# Reading the interface: a minibinder for histidinol-phosphatase

The target, a histidinol-phosphatase from Bacillota: MYTVDLHNHTKFSYDGSNTPEEIIENAIRHGVDVIGITDHQFSIGENLPIYYEYIQHCKIKYADQIKVLCGLEIGTRPTPPESLPRATENFDYVLFECLDDIRAIDFYEFLEWRKLFKCKTGLAHTDIFKLGERYGLDIIKILRDNDIFWELNTSGNYIYYYDFLTNEKKQQIIKESGISVSVGSDTHYIAEYRKKQIRRANELLQKLNIPLP

The starting design, a 94-residue minibinder: SLKVKVFFEEILEQLDNSGYFRRFRRRFIRRRRRARNGDDDDDDDDDEDLKDVKKLEDDDDEYDEDVERDFQRALRRNIRNHLEFLLEVAEQRQ

Folding the sequences together gives this model.
Amino acid sequence: MYTVDLHNHTKFSYDGSNTPEEIIENAIRHGVDVIGITDHQFSIGENLPIYYEYIQHCKIKYADQIKVLCGLEIGTRPTPPESLPRATENFDYVLFECLDDIRAIDFYEFLEWRKLFKCKTGLAHTDIFKLGERYGLDIIKILRDNDIFWELNTSGNYIYYYDFLTNEKKQQIIKESGISVSVGSDTHYIAEYRKKQIRRANELLQKLNIPLP
Amino acid sequence: SLKVKVFFEEILEQLDNSGYFRRFRRRFIRRRRRARNGDDDDDDDDDEDLKDVKKLEDDDDEYDEDVERDFQRALRRNIRNHLEFLLEVAEQRQ
């Protein structure tokens, strides 16, 4: 089974417990084909070039065993630096988080800000159906029109994931929309790796022929 | 040292202005529950996950002094380890 996991935290994050190598080697042991490292932007801060170079080295180190992607998880609080879109132009992708939080940046402001990013962009752990109800908008069409992918977050912390697993109507909506959907474990500690949920989410996307980002 | 203390307090201030405290706390409480119940990661039961998530969202003001103490220790330890890792990686560039 072709398996991706595009949301992981390392010691580059305030709340990550493992080195990038430990995260990647754990993914290899569990038969993951593509692993994405997506540490918190605010935790990395001014060390973003060091982080990028570290993950590029990991890509080379593990090239014969697993595909490693360099990503970043970006929140709006604290406000990221104005240089971030340029600083991430060579990243494989970035994830935006907390957009469905009541204290999040206004969604229309987010859309304008996102246009500045040159790499692929996705929404981490966001209930896009709930977000659409909040704004009275067709969020899924907006994601498609702007080439923004959606994440199925398998961490066990988000209700929307479990709702999607059993909601055939929502599954059909996403299938017909043409948006890309990723799988993200949001792993912070390898001893808590949720391998079964990761495989289940990848299998669902394949069954539905929903494109990966 | 004094420099490490300054960076540490800056991170705590940033976390306080965001939802990151709440999310880290949620993960910590789940981890603590699994340790007491002897759960392993191969027992990923959707019904248990949903129960845990709904309980945490509904039960956000329930105070337990031991949980809060252990949470603060875990948070501060993770921040310290993160900062030490950044310093180690930065030294490798010399």
């Amino acid at each position: 089974m072709y398996t991706v996991d595009l949301h992981n935290h390392t010691k580059f994050s305030y709340d990550g417990s493992n080195t990038p190598e430990e995260i990647i080697e754990n993914a290899i042991r569990h038969g993951v084909d593509v692993i994405g490292i997506t540490d918190h932007q605010f935790s990395i801060g001014e060390n973003l070039p060091i982080y990028y170079e570290y993950i590029q080295h990991c890509k080379i180190k593990y090239a014969d065993q697993i595909k490693v992607l360099c990503g970043l998880e970006i929140g709006t609080r604290p406000t990221p630096p104005e240089s971030l879109p340029r600083a991430t132009e060579n990243f494989d992708y970035v994830l935006f988080e907390c957009l469905d939080d009541i204290r999040a940046i206004d969604f229309y402001e987010f859309l304008e800000w996102r246009k500045l990013f040159k790499c692929k962009t996705g929404l981490a752990h966001t209930d896009i159906f709930k977000l659409g109800e909040r704004y009275g908008l067709d969020i899924i069409k907006i994601l498609r029109d702007n080439d923004i992918f959606w994440e199925l977050n398998t961490s066990g912390n988000y209700i929307y994931y479990y709702d999607f697993l059993t909601n055939e109507k929502k599954q059909q909506i996403i299938k017909e929309s043409g948006i890309s959907v990723s799988v993200g474990s949001d792993t912070h500690y390898i001893a808590e790796y949720r391998k079964k949920q990761i495989r289940r989410a990848n299998e669902l996307l394949q069954k539905l022929n929903i494109p990966l980002p | 040292s004094l420099k490490v203390k300054v960076f540490f307090e800056e991170i705590l201030e940033q976390l306080d202005n965001s939802g990151y405290f709440r999310r880290f706390r949620r993960r910590f409480i789940r981890r603590r529950r699994r340790a007491r119940n002897g759960d392993d990661d191969d027992d990923d039961d959707d019904d248990e996950d949903l129960k845990d998530v709904k309980k945490l969202e509904d039960d956000d003001d329930e105070y337990d002094e031991d949980v809060e103490r252990d949470f603060q220790r875990a948070l501060r330890r993770n921040i310290r380890n993160h900062l030490e890792f950044l310093l180690e990686v930065a030294e490798q560039r010399q």

The site is built largely from target loops. One side offers the aromatic rings of Phe12, Tyr14, Phe42 and Tyr54, and another presents Asn157, Tyr158, Ile159 and Tyr162. Charged target residues include the acidic Asp15, Glu97 and Glu192 and the basic Arg77, Arg194 and Arg200. The binder meets this surface with four helices.

All structures and outcomes here are computed, and none is measured. Each mutant is made from the running best, initially the starting design, and compared with it. Mutations always refer to the binder.

## V89G

Binder Val89, in helix 4, rests against target Phe12, Ile50 and Tyr54. Is the glycine mutant predicted to be a stronger binder or a weaker one?

Result: A weaker one, so Val89 stays. Glycine keeps no steady contact with the target. It probably leaves this hydrophobic patch unfilled, and its flexibility may also loosen the helix.

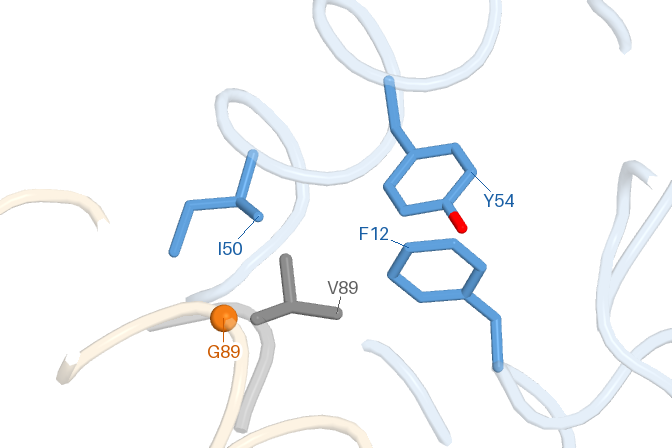
V89G beside target Phe12, Ile50 and Tyr54, with the old side chain gray, the new one orange and target residues blue. Dashes in these pictures mark polar contacts in a single prediction; the discussion ignores those that don't recur across predictions.

## Q14Y, G19P and D41Y

Binder Gln14, in helix 1, touches target Pro78. In the loops, binder Gly19 grazes target Arg103 and binder Asp41 has no steady partner. How does this mutant fare in the prediction?

Result: About equally, and it is set aside. The tyrosine at 14 adds target Phe42, the proline meets target Arg103, and the tyrosine at 41 hydrogen-bonds to target Glu192 and Arg194. Binder Ser18 and Tyr20 lose contacts, however, so gains and losses may cancel.

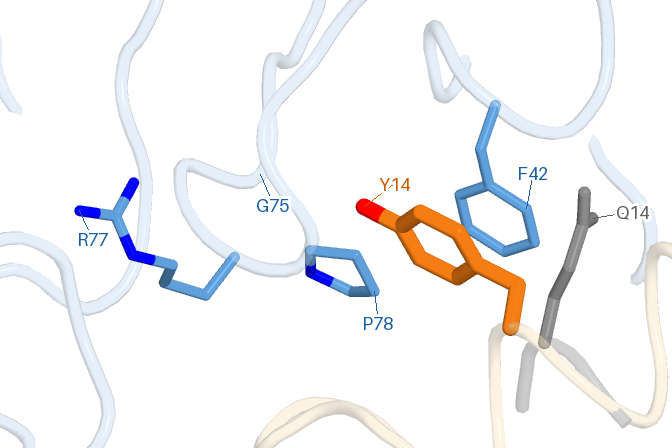
Q14Y with target Phe42, Gly75, Arg77 and Pro78.

## D49E

Binder Asp49, in helix 3, hydrogen-bonds to target Tyr162 and forms a salt bridge with target Arg194. Does predicted binding survive a longer acid intact?

Result: Yes, intact but no better, so Asp49 remains. Glutamate keeps both partners, which suggests that the carboxylate matters more than its exact reach.

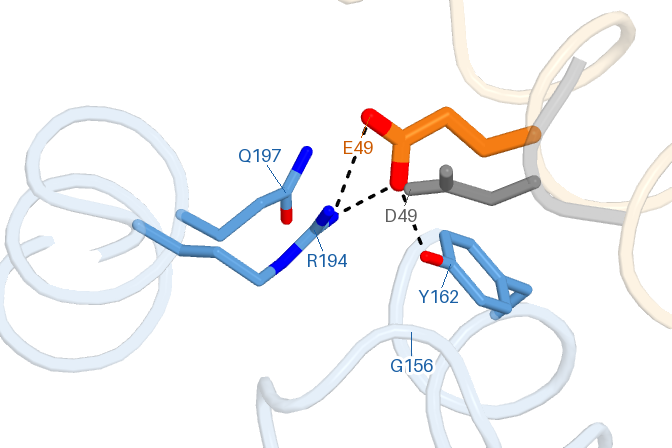
D49E with target Gly156, Tyr162, Arg194 and Gln197.

## D44S

Binder Asp44, in a loop, only brushes target Lys196 and Gln197. Is serine a predicted improvement or a regression?

Result: Neither; it performs on par and is not kept. Serine lies just as loosely near target Arg194 and Gln197, so the charge at this peripheral position seems to contribute little.

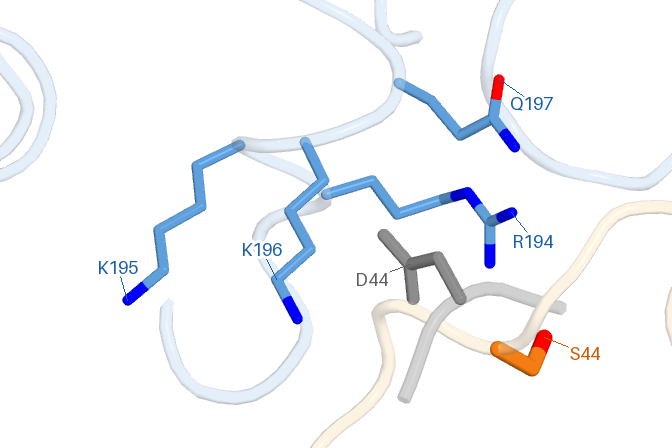
D44S with target Arg194, Lys195, Lys196 and Gln197.

## Q14Y, R23H and D44V

Binder Gln14 touches target Pro78, binder Arg23 in helix 2 forms a salt bridge with target Glu97, and binder Asp44 sits at the fringe. Is this mutant a predicted upgrade?

Result: Yes, and it becomes the running best with all three mutations. The new tyrosine lies against target Phe42. Histidine gives up the salt bridge and lightly touches target Arg77, Cys98, His125 and Tyr158, while valine skims target Gln197. Binder Tyr20 shifts from target Tyr14 toward Gly75, and binder Ser18 gains a backbone hydrogen bond to target Arg77. This resettling may explain the gain, but no single mutation can take the credit.

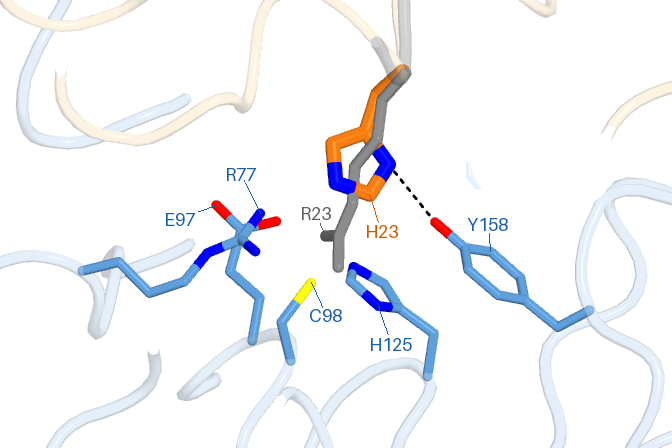
R23H with target Arg77, Glu97, Cys98, His125 and Tyr158.

## R93W

Binder Arg93, just past helix 4, touches target Ile50 and pairs with target Glu53. Is tryptophan positive, negative or null for predicted affinity?

Result: Null, most likely, and Arg93 stays. The large ring spreads over target Ile50, Glu53, Tyr54 and His57, perhaps making up for the lost salt bridge.

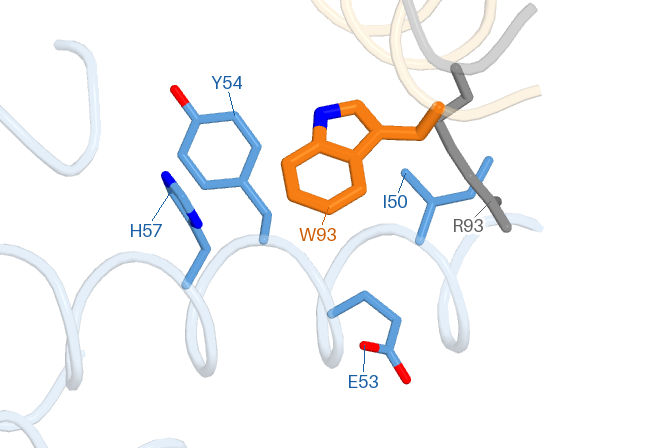
R93W with target Ile50, Glu53, Tyr54 and His57.

## L15K

Binder Leu15, in helix 1, nestles against target Tyr14 and Phe42. Does lysine make a stronger or a weaker binder in the model?

Result: A weaker one, and it is dropped. Lysine finds no steady partner, and neighboring binder Ile11 and Tyr14 lose their contacts with the same target rings. A charged side chain is probably a poor match for this aromatic surface.

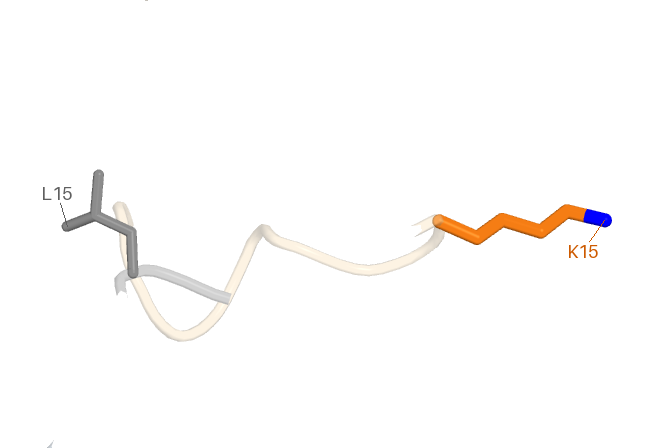
L15K, with the earlier binder laid onto the new pose and no target residues drawn.

## R26T, R27H and R30H

All three arginines lie in binder helix 2. Arg26 has no steady partner, Arg27 forms a salt bridge with target Asp15 and hydrogen-bonds to target His188, and Arg30 hydrogen-bonds to target Asn157 and the backbone of Ser155 and Gly156. How is the mutant expected to fare?

Result: It fares worse, and the arginines stay. Both histidines hydrogen-bond to target Asn157, which threonine only grazes. The salt bridge and those backbone bonds vanish, plausibly because histidine is shorter and mostly uncharged, though the individual costs cannot be separated.

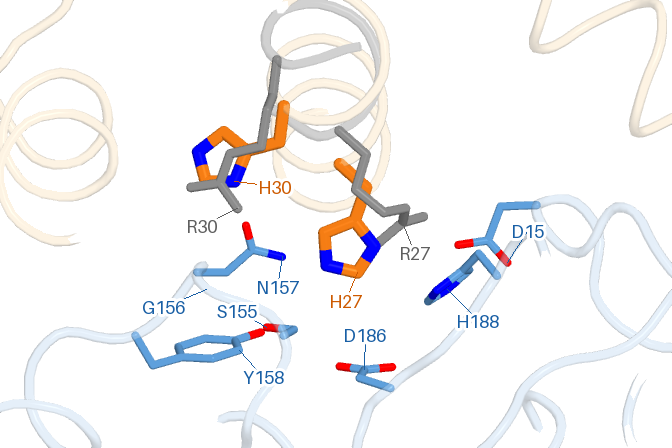
R27H and R30H with target Asp15, Ser155, Gly156, Asn157 and His188.

## Y14A, V53I and L86N

Binder Tyr14 contacts target Phe42, binder Val53 in helix 3 meets target Asn157 and Ile159, and binder Leu86 in helix 4 leans on target Phe12. Does modelled binding come through intact?

Result: No, it weakens, and nothing is carried forward. Alanine touches target Pro78 in place of Phe42, and asparagine hardly reaches target Phe12. Isoleucine adds target Gly156 and Tyr158. Losing hydrophobic contact at 14 and 86 is a plausible cause, but the extra bulk at 53 could also contribute.

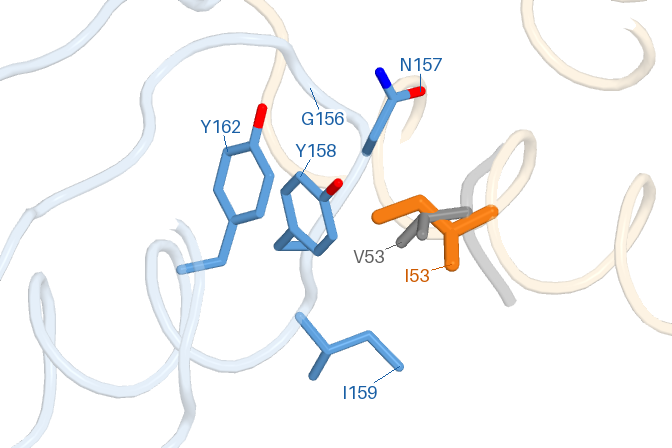
V53I with target Gly156, Asn157, Tyr158, Ile159 and Tyr162.

## D41Y

In the running best, binder Asp41 sits against target Glu192, one negative charge beside another. Is tyrosine alone a computed improvement or a regression?

Result: Neither, so Asp41 remains. Tyrosine replaces the like-charge pairing with a hydrogen bond to target Glu192. That looks favorable, and the contacts do not explain why no gain follows.

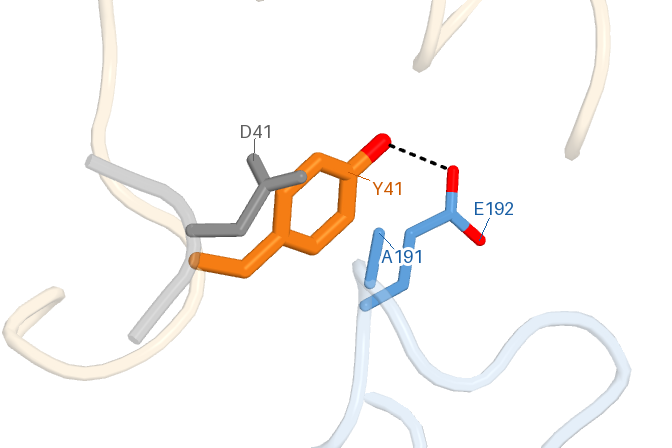
D41Y with target Ala191 and Glu192.

## F24E, R31Y and D46N

In helix 2, binder Phe24 covers target Tyr14 and Asp15, and binder Arg31 pairs with target Glu192. In helix 3, binder Asp46 forms a salt bridge with target Arg200 and also touches target Tyr162 and Gln197. Is this trio an upgrade for predicted binding?

Result: No, it is a downgrade and is discarded. Glutamate hydrogen-bonds to target Tyr14 but brings negative charge close to target Asp15. Tyrosine lies along target Tyr189 and Glu192, and asparagine hydrogen-bonds to target Gln197 and Arg200. Both salt bridges are gone, so a poorer match of charges is a likely reason.

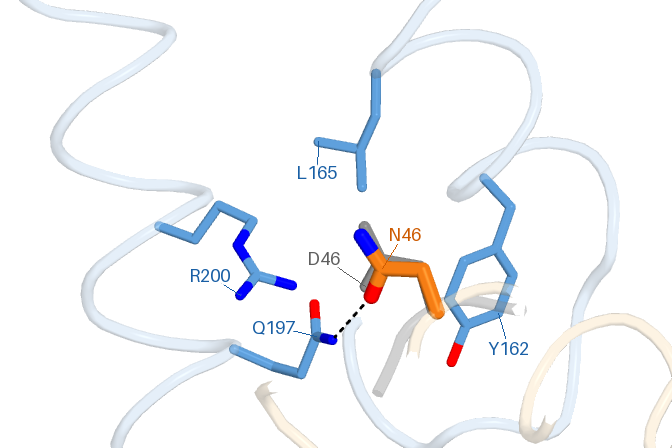
D46N with target Tyr162, Leu165, Gln197 and Arg200.

## S18Q, F24M and L50W

Binder Ser18, in helix 1, makes a backbone hydrogen bond to target Arg77. Binder Phe24 covers target Tyr14 and Asp15, and binder Leu50 in helix 3 fits against target Ile159 and Tyr162. Is the expected effect on affinity positive, negative or null?

Result: Strongly negative, and the running best stands. Glutamine and tryptophan keep the old partners, while methionine retains only target Tyr14. Binder Leu15 loses target Phe42, and binder Tyr20 loses target Gly75 and Thr76. Larger side chains may push the helices out of place, but the contacts do not fully explain so large a drop.

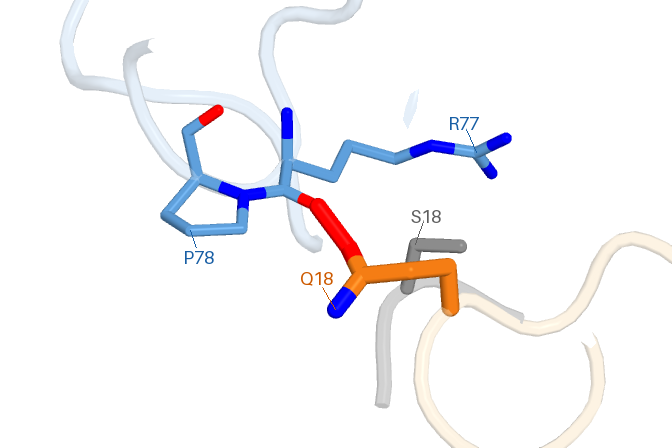
S18Q with target Arg77 and Pro78.

## F7D, L15E and N78W

In helix 1, binder Phe7 skims the target around Phe42 and Ser43, and binder Leu15 contacts target Tyr14 and Phe42. Binder Asn78, in helix 4, now only grazes target Tyr14, Asp15 and Ser17. Is the mutant predicted to bind more strongly or more weakly?

Result: Far more weakly, so it is left behind. Neither acid holds a steady contact, and tryptophan makes only glancing ones. As with L15K, a charge at 15 probably disrupts the aromatic patch, though the other mutations may add to the loss.

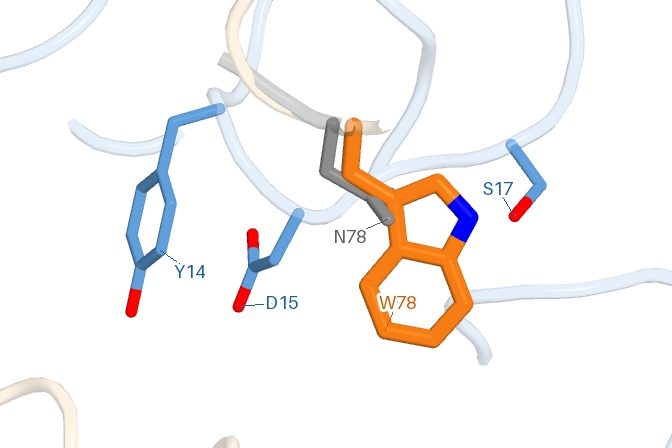
N78W with target Tyr14, Asp15 and Ser17.

## R93F

Binder Arg93 still lies by target Ile50, paired with target Glu53. How does phenylalanine fare in the model?

Result: About equally, and Arg93 again stays. The ring trades both partners for target Tyr54. Together with R93W, this suggests that the position accepts either a salt bridge or aromatic contact.

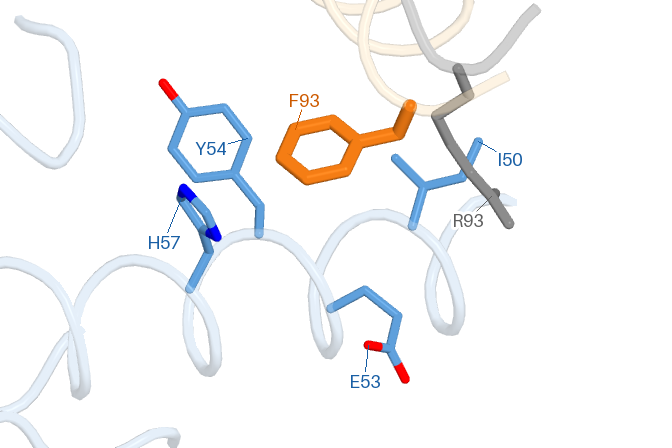
R93F with target Ile50, Glu53, Tyr54 and His57.

## R27E, N78M and F85N

Binder Arg27 engages target Asp15 and His188, and binder Asn78 is only loosely involved. Binder Phe85, in helix 4, sits against target Lys11, Phe12 and Tyr54. Does predicted binding survive intact?

Result: No, it weakens greatly, and the mutant is dropped. Glutamate hydrogen-bonds to target Asn157 but lies near the negative target Asp15 and Asp186. Methionine touches target Asp15, and asparagine keeps only target Lys11. Charge repulsion and lost aromatic packing are both plausible causes.

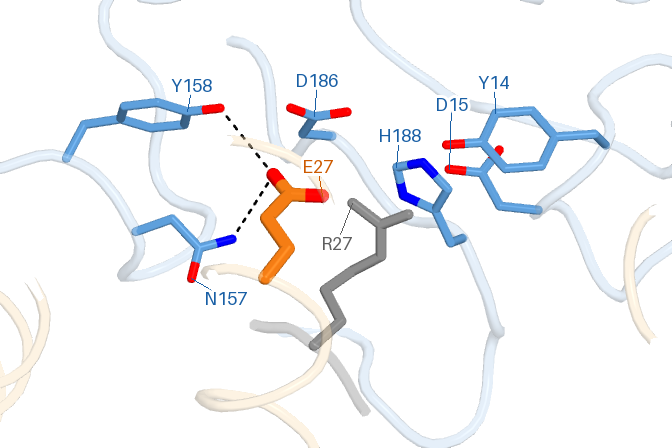
R27E with target Tyr14, Asp15, Asn157, Asp186 and His188.

## Y14D

Binder Tyr14 rests on target Phe42. Is aspartate here a predicted improvement or a regression?

Result: A regression, so tyrosine stays. Aspartate has no steady contact, and binder Tyr20 moves from target Gly75, Thr76 and Arg77 toward Phe42. The ring at 14 appears to suit this surface better than a short acid, although it gave no net gain when paired with G19P and D41Y.

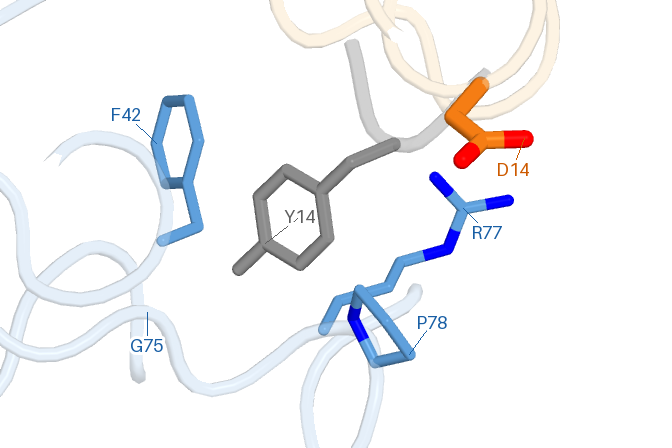
Y14D with target Phe42, Gly75, Arg77 and Pro78.

## V53A

Binder Val53 meets target Asn157 and Ile159. Is alanine a computed upgrade?

Result: Yes, and this mutant becomes the running best. Alanine keeps both partners and adds target Tyr158. Binder Asp49 now reaches target Gly156, and binder Leu56 reaches target Asn157 and Tyr158. The smaller side chain probably lets helix 3 settle closer, consistent with the larger isoleucine appearing in a worse mutant.

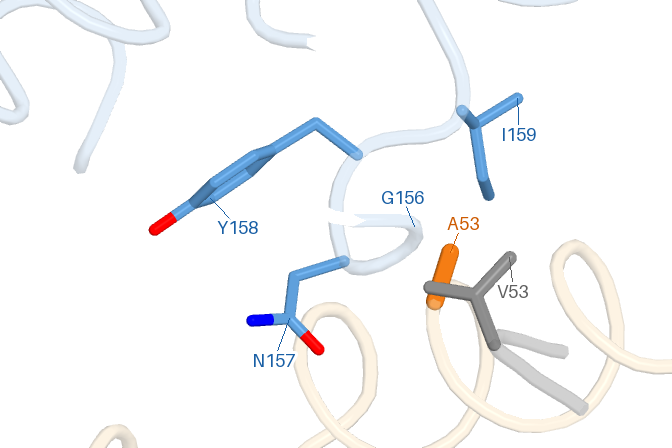
V53A with target Gly156, Asn157, Tyr158 and Ile159.

## E57Q

Binder Glu57, in helix 3, forms a salt bridge with target Lys130. Is glutamine positive, negative or null for predicted affinity?

Result: Null, most likely, and Glu57 stays. Glutamine hydrogen-bonds to the same lysine, so a neutral polar partner seems sufficient.

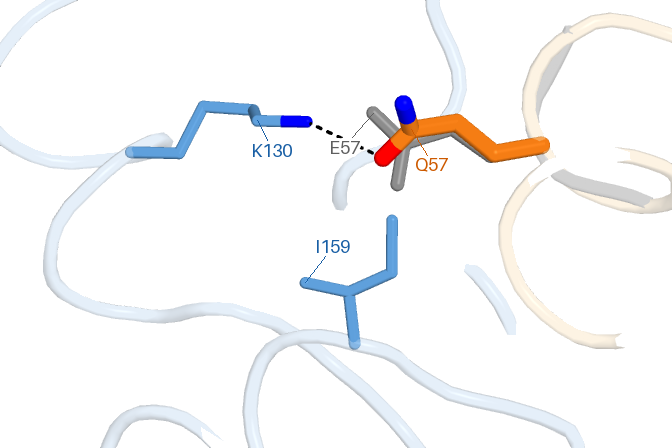
E57Q with target Lys130 and Ile159.

## The final design

The best design overall carries Q14Y, R23H, D44V and V53A. It is predicted to bind far better than the start, and its interface is modelled with confidence.

Final sequence: SLKVKVFFEEILEYLDNSGYFRHFRRRFIRRRRRARNGDDDDDVDDDEDLKDAKKLEDDDDEYDEDVERDFQRALRRNIRNHLEFLLEVAEQRQ

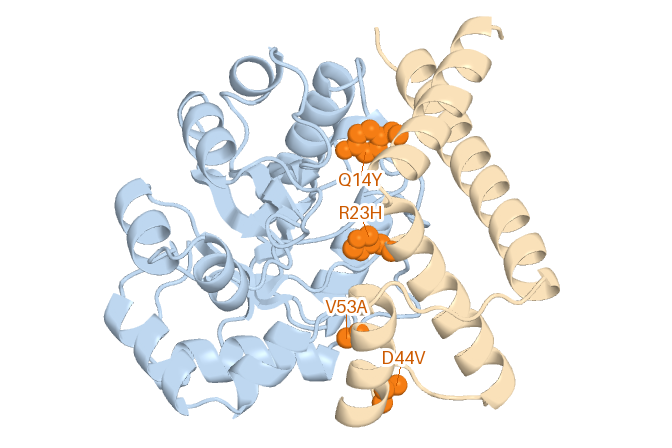
The final complex, with the target pale blue, the binder pale orange and side chains that differ from the start as orange spheres.

## What this target wants

The predictions favor hydrophobic cover for the target's aromatic residues. Binder Tyr14 and Leu15 serve target Phe42, with Leu15 also meeting target Tyr14, and binder Val89 fills the patch of target Phe12, Ile50 and Tyr54. Each has support from a single mutation. Binder Phe24, Leu50, Phe85 and Leu86 also look worth keeping, but they were changed only in groups. Binder Tyr20 and His82 are well embedded and untested.

Grouped mutations also point to matching charges: binder Arg27 with target Asp15, binder Arg31 with target Glu192, and binder Asp46 with target Arg200, plus binder Arg30 for hydrogen bonds to the target backbone. At binder position 53, small alanine is favored against target Asn157, Tyr158 and Ile159. Binder positions 41, 44, 57 and 93 tolerate the substitutions tried, and 49 takes either acid.

The predictions argue against a charge at binder position 15, aspartate at 14 and glycine at 89, and more tentatively against acids at 24 or 27, near target Asp15. Extra contacts alone do not reliably improve predicted binding, and a smaller side chain can help when it lets its neighbors reach the target.